Q: What is the target, and where does the binder sit?

A: It is an SCP-2 sterol transfer family protein from Microscilla, possibly a single domain. The binder, a nanobody, sits on a mostly helical surface. Structures and binding effects alike are computed, not measured, and may be mistaken.

Q: These are the starting sequences, each numbered sequentially rather than by an antibody scheme.

Target: MEEKDVTPTQIFDTLAIRFREAKALEHKIDSNLHFTLTDQTKGNYLYTVKVQNGKLEVKTGHHNKPTCTVRTKAQTYVDVNLGKTKPQMAIMLGKIKVSNLPEMFLFAQLFEKFTLDYVK

Binder: QVQLQESGGGLVQAGGSLRLSCAASGHKKFDDVEGWFRQAPGKEREFVGAIDQDGEFTSYADSVKDRFTISRDNAKNTVYLEMNNLKPEDTAVYYCAALGFDQGLDEGGDLYFYWGQGTQVTVSS

Folding the sequences together gives this model.
């Protein structure tokens, strides 16, 4: 898998194998994140990622009431996950809109870093 | 407790130059992302430029690209904005901002997002 071919779908598909259940339980995480990743060609990628009682649920579309919303371009989301830019920089630039910054960053800690090794 | 303090603002003629400085008071070190924003009267605050910890990544708003340069001096814990070829439309209050984590994200550090008090830049025709 080359970096240029990574899609948001592939990144979301790896969340289960990157999930840190022990950390989610330790911090008593109860989160329901809505992602909107825009793409001029393919349309928007919509995801709901829920973590509750140490269990992860990932679905396409927006489901239930969100505790945090994340909106950005699909390519920006991919670039952050590939380590091409820091999420702090993307937020400073206004490229990522987040309704709850502390929650989003804590949520990100619940997963091992994405690498190309996760997608084959 | 933590304050970001801008300095170097003032009145300048169109075509002129200014250098703004931003320093953190207290125990805060600039160690992640710092940026500059500006707000003209009656307008929303807008992004001007940002720089990461090492200075390796910089970004600028299109309206100031090639005229403004952001830099940092980590030894002095200071971030700068060099503004050249100033235009009347650059008139605004300029704000410094800092975003990052106190002890790094992986070590459970706390998120911070600080703003300065602002410094006035006025460009006369």
């Amino acid at each position: 898998m080359e970096e240029k071919d990574v899609t948001p779908t592939q990144i979301f598909d790896t969340l289960a194998i990157r999930f840190r259940e022990a950390k989610a339980l330790e911090h008593k995480i109860d989160s329901n994140l809505h992602f909107t990743l825009t793409d001029q060609t393919k349309g928007n990628y919509l995801y709901t990622v829920k973590v509750q009682n140490g269990k992860l649920e990932v679905k396409t579309g927006h489901h239930n009431k969100p505790t945090c919303t994340v909106r950005t371009k699909a390519q920006t989301y991919v670039d952050v996950n590939l380590g091409k830019t820091k999420p702090q920089m993307a937020i400073m630039l206004g490229k990522i809109k987040v309704s709850n910054l502390p929650e989003m960053f804590l949520f990100a800690q619940l997963f091992e870093k994405f690498t190309l090794d996760y997608v084959k | 407790q933590v304050q970001l303090q801008e300095s170097g603002g003032g009145l300048v003629q169109a075509g002129g130059s200014l250098r703004l400085s931003c320093a953190a008071s207290g125990h805060k070190k600039f160690d992640d992302v710092e940026g500059w924003f500006r707000q003209a009267p009656g307008k929303e605050r807008e992004f001007v430029g940002a720089i990461d910890q090492d200075g390796e990544f910089t970004s600028y708003a299109d309206s100031v690209k090639d005229r403004f340069t952001i830099s940092r001096d980590n030894a002095k814990n200071t971030v700068y904005l060099e503004m050249n070829n100033l235009k009347p439309e650059d008139t605004a209050v300029y704000y410094c901002a800092a975003l990052g984590f106190d002890q790094g994200l992986d070590e459970g550090g706390d998120l911070y997002f600080y703003w300065g008090q602002g410094t006035q830049v006025t460009v006369s025709s």

How do they meet?

A: Binder V33, F37, A97 and F113 gather around target M92, while A50 and F57 cover target M89, and F47 and S59 meet target L93. Binder D32 forms a salt bridge with target K86 and a hydrogen bond with target Q88. In CDR3, F101 and L111 rest against target F105.

Q: Every swap is made on the running best. Would G100->D in CDR3 strengthen the grip?

A: No, the predicted grip weakens. G100 has no steady contact, and the aspartate only grazes target L101. The pose shifts: binder D52 replaces D32 as the partner of target K86, while A97 and L99 lose target M92 and I91. A charge may fit poorly beside this nonpolar patch.

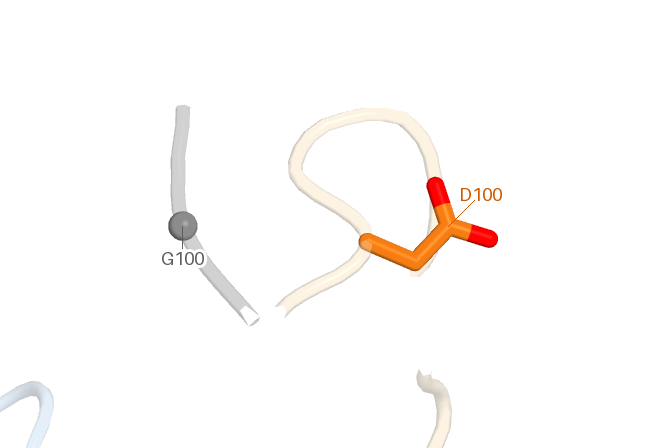
G100->D, with the old binder laid onto the new pose and no target residue near enough to draw; close-ups show old side chains gray, new ones orange and target residues blue. These views use one predicted model apiece and draw its polar contacts as dashes; only those that persist from model to model count as bonds in the text.

Q: Would one expect G108->S, also in CDR3, to bind less well?

A: Yes, much weaker binding is expected. The glycine has no steady contact and the serine mutant has no reliable pose, so contacts cannot explain the drop.

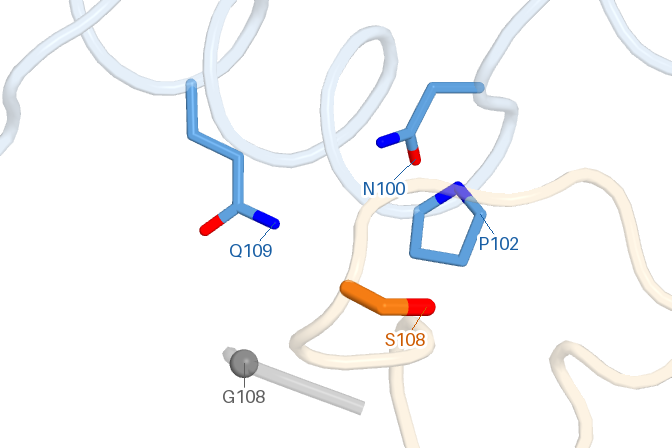
G108->S laid onto the earlier pose, with target N100, P102 and Q109.

Q: With G35->A in CDR1, would the binder hold on more firmly?

A: No, far less firmly in the prediction. G35 lightly touches target M92, and with alanine no convincing pose emerges. Even a methyl group may crowd the space the methionine occupies.

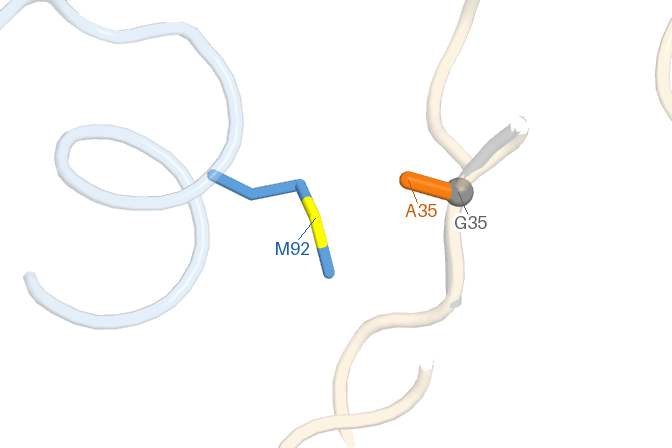
G35->A laid onto the earlier pose, with target M92.

Q: Is binding lower or higher after F101->N in CDR3?

A: Lower, as modelled. The phenylalanine lies against target F105, which asparagine hardly reaches. A small polar amide is probably a poor cover for an aromatic ring.

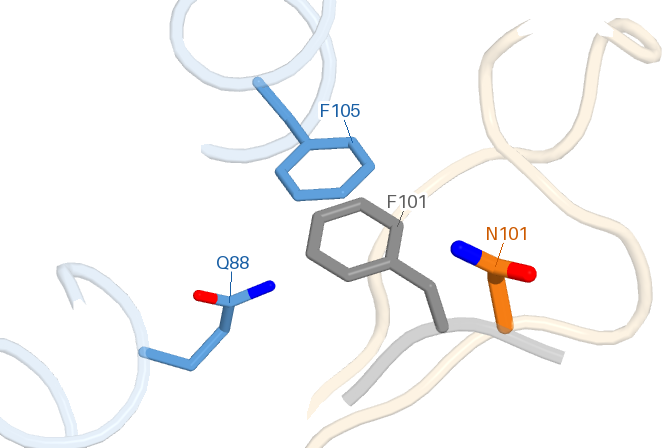
F101->N, with target Q88 and F105.

Q: Is binding preserved, improved or reduced following G108->L?

A: Predicted binding improves, and this mutant becomes the running best. Where glycine had no lasting partner, leucine nestles against target H27, L106 and Q109. Binder E107 also gains a salt bridge to target K23, and the G109 backbone a hydrogen bond to target Q109. Leucine seems to anchor the loop with a nonpolar bulk that serine lacks.

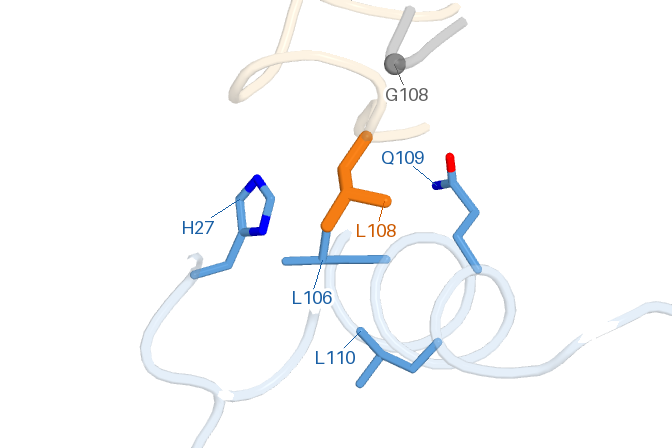
G108->L, with target H27, L106, Q109 and L110.

Q: Compared with the running best, does D106->P in CDR3 improve binding?

A: No, computed binding is on a par, and D106 stays. The aspartate leans on target H27, whereas proline just brushes target Q109. The bridge to target K23 goes, as do binder F101's contact with target F105 and L108's with target Q109. The contacts do not explain why this costs so little.

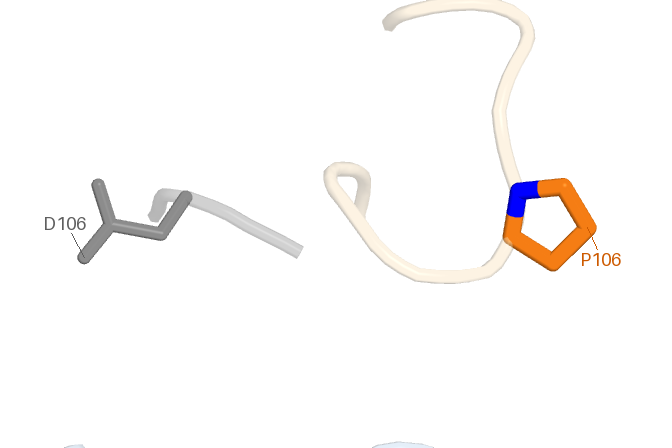
D106->P, with the old binder laid onto the new pose and no target residue near enough to draw.

Q: Would G109->L in CDR3 strengthen the grip?

A: No, predicted binding stays roughly where it was, so the swap is not kept. Both residues hydrogen-bond to target Q109 through the backbone, which suggests the side chain matters little. Binder L108 picks up target K23, without evident benefit.

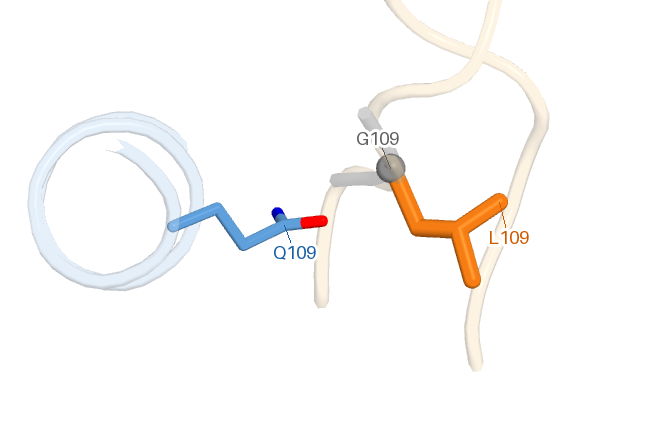
G109->L, with target Q109.

Q: Would one expect weaker binding from I51->V in CDR2 together with A97->G, L111->E and F113->A in CDR3?

A: Yes, much weaker binding is expected, with no dependable pose. Beforehand, I51 grazes target M89, A97 and F113 press on target M92, and L111 meets target Q88, L101 and F105. Trimming nonpolar side chains and putting a charge among hydrophobic residues could both hurt, but no single swap can be blamed.

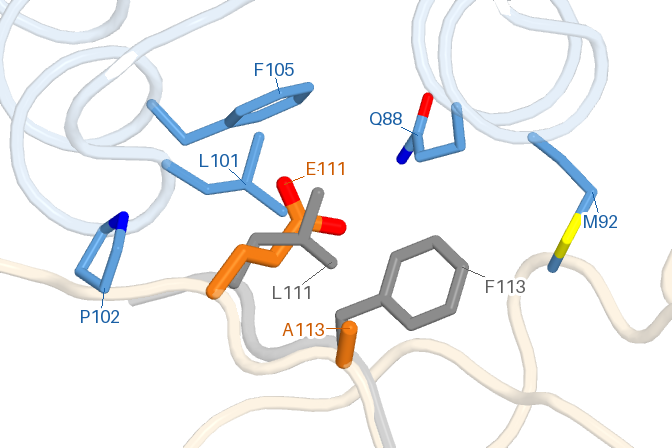
L111->E and F113->A laid onto the earlier pose, with target Q88, M92, L101, P102 and F105.

Q: With Y112->H in CDR3, would the binder hold on more firmly?

A: No, less firmly, by prediction. Tyrosine rests on target P102, while histidine scarcely touches it. Binder D32 also loses target K86 and Q88, which pass to D52 and the D31 backbone, respectively. The larger aromatic ring probably covers the proline better.

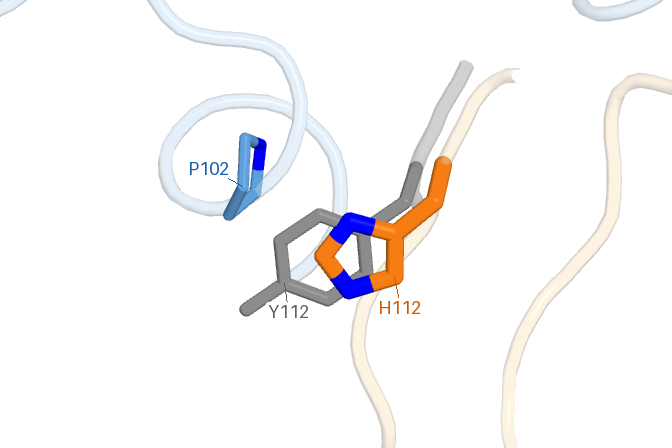
Y112->H, with target P102.

Q: Is binding lower or higher after S59->M in CDR2?

A: Far lower in the model. Serine sits against target L93, and the methionine mutant finds no trustworthy pose. Although methionine suits leucine chemically, there may be no room for its length.

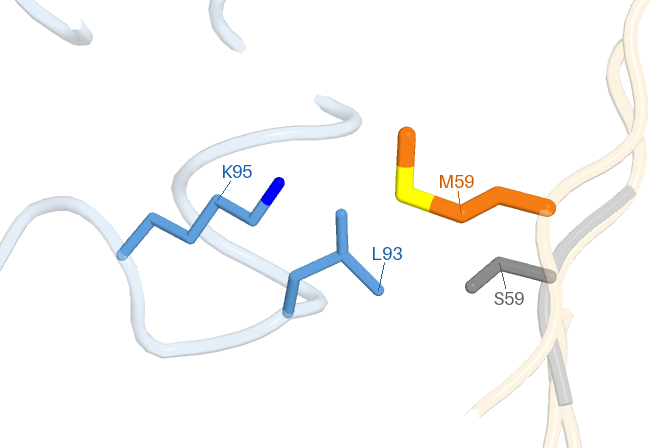
S59->M, with target L93 and K95.

Q: Is binding preserved, improved or reduced following D110->L in CDR3?

A: Improved, in the prediction, making this the running best. Aspartate touches target P102; leucine keeps that contact and adds target L106, which binder L105 now reaches too. Replacing a carboxylate with hydrocarbon plausibly suits these two nonpolar neighbours.

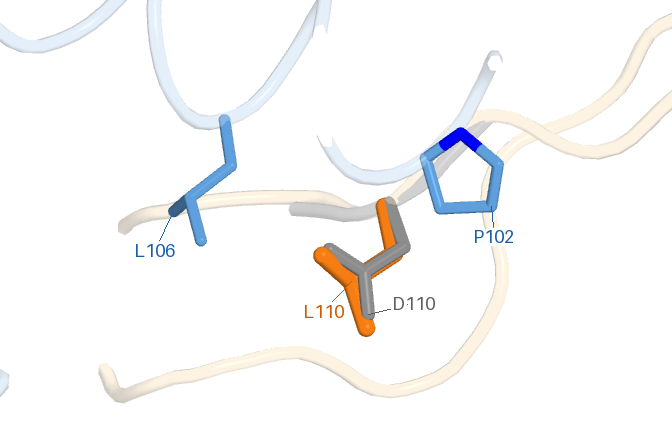
D110->L, with target P102 and L106.

Q: Against the running best, do F101->L, G104->Y, G109->E and F113->L, all in CDR3, improve binding?

A: Yes, computed binding improves, and all four carry forward. Binder L101 still covers target F105, and E109 keeps the backbone bond to target Q109. Y104 reaches target L106, where glycine had no steady contact, while binder L105 lets go of it. F113 lay against target I91, M92 and L101, but leucine only skims the last two. The tyrosine's added surface may help, though the credit belongs to the set.

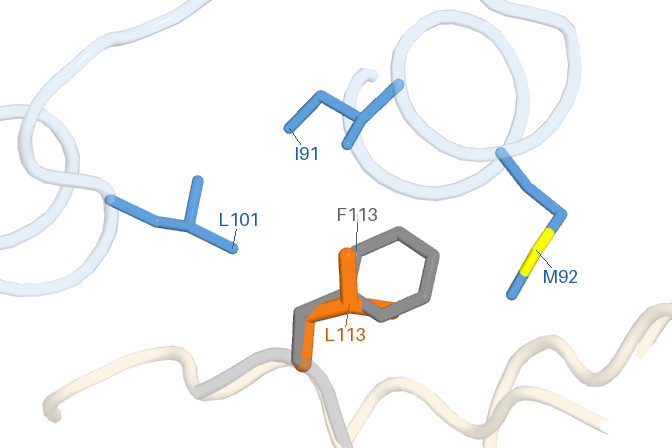
F113->L, with target I91, M92 and L101.

Q: Would G35->L in CDR1, with A97->L, L105->H and L110->H in CDR3, strengthen the grip?

A: No, the predicted grip weakens sharply, and no credible pose remains. G35 and A97 border target M92, so leucines may crowd it, as alanine at binder position 35 seems to. The histidines replace leucines that meet target H27, in the case of L105, and target P102 and L106, in the case of L110. The effects cannot be separated.

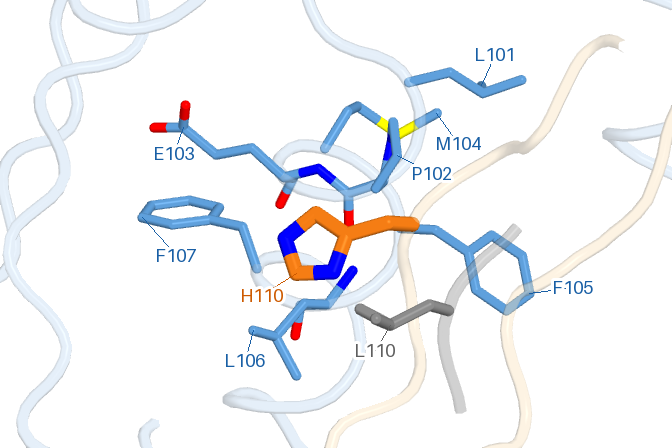
L110->H laid onto the earlier pose, with target L101, P102, E103, M104, F105, L106 and F107.

Q: Would one expect L111->A to bind less well?

A: Yes, far weaker binding is expected. Alanine still meets target L101 and F105 but loses target Q88. Binder L99 trades target M92 for target L101, Y104 leaves target L106, and E107 loses a salt bridge to target R20. Leucine's bulk appears to brace the whole loop.

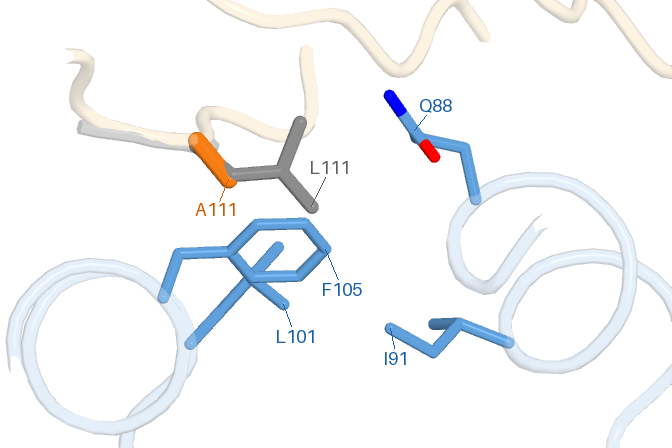
L111->A, with target Q88, I91, L101 and F105.

Q: With F57->I in CDR2 and Y104->H, L108->Y and Y112->W in CDR3, would the binder hold on more firmly?

A: No, much less firmly, as modelled. Isoleucine retains little of F57's contact with target M89, and H104 loses target L106. Of L108's partners, target K23, H27, L106 and Q109, tyrosine keeps only H27. W112 still rests on target P102. Binder L105 also leaves target H27, and the bridge to target R20 breaks. Poorer packing in several places probably adds up.

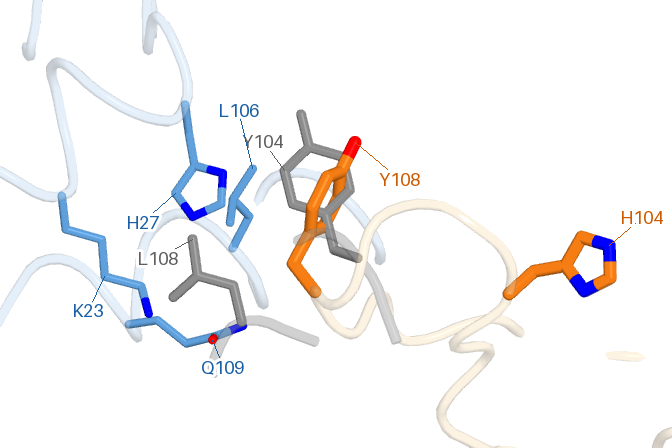
L108->Y and Y104->H, with target K23, H27, L106 and Q109.

Q: Is binding lower or higher after K29->V and D32->S in CDR1, plus Q53->W and F57->S in CDR2?

A: Lower, by prediction. Binder position 29 has no steady partner either way. S32 gives up the aspartate's bonds to target K86 and Q88, though binder D52 and the D31 backbone step in. W53 leans on target K86 instead of hydrogen-bonding to it, and S57 hardly meets target M89. Binder V33 loses target K86, and L111 loses target Q88. These losses may outweigh relief from a like-charge pairing of binder D106 with target E26.

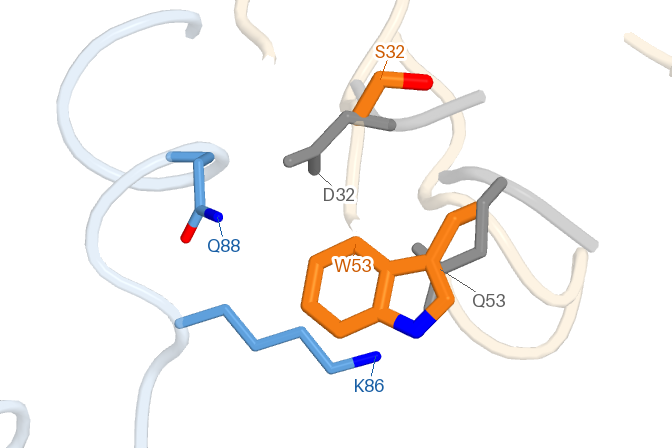
D32->S and Q53->W, with target K86 and Q88.

Q: Which design comes out best overall?

A: The one combining G108->L, D110->L, F101->L, G104->Y, G109->E and F113->L, all in CDR3. It has a confidently modelled interface and is predicted to bind far better than the start.

Final binder: QVQLQESGGGLVQAGGSLRLSCAASGHKKFDDVEGWFRQAPGKEREFVGAIDQDGEFTSYADSVKDRFTISRDNAKNTVYLEMNNLKPEDTAVYYCAALGLDQYLDELELLYLYWGQGTQVTVSS

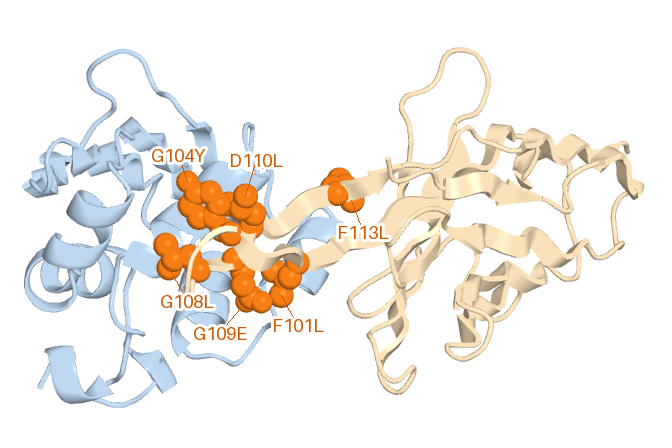
The final complex, with the target pale blue, the binder pale orange and side chains that differ from the start as orange spheres.

Q: What does this target want from a binder?

A: The predictions favor nonpolar side chains of well-matched size. The clearest cases are binder L108 against target H27 and L106, L110 across target P102 and L106, and L111 on target L101 and F105. Binder position 101 suits leucine or phenylalanine, and position 112 an aromatic such as tyrosine over target P102. Y104 and F57 also look useful, though their evidence comes only from combined swaps.

Around the edge, the favored design pairs binder D32 with target K86 and Q88, and E107 with target R20 and K23. Binder position 109 bonds through its backbone and tolerates varied side chains.

The predictions argue against enlarging binder G35 beside target M92, putting a long side chain at S59 beside target L93, charging G100, shrinking L111, or placing small polar residues at binder positions 101 and 108.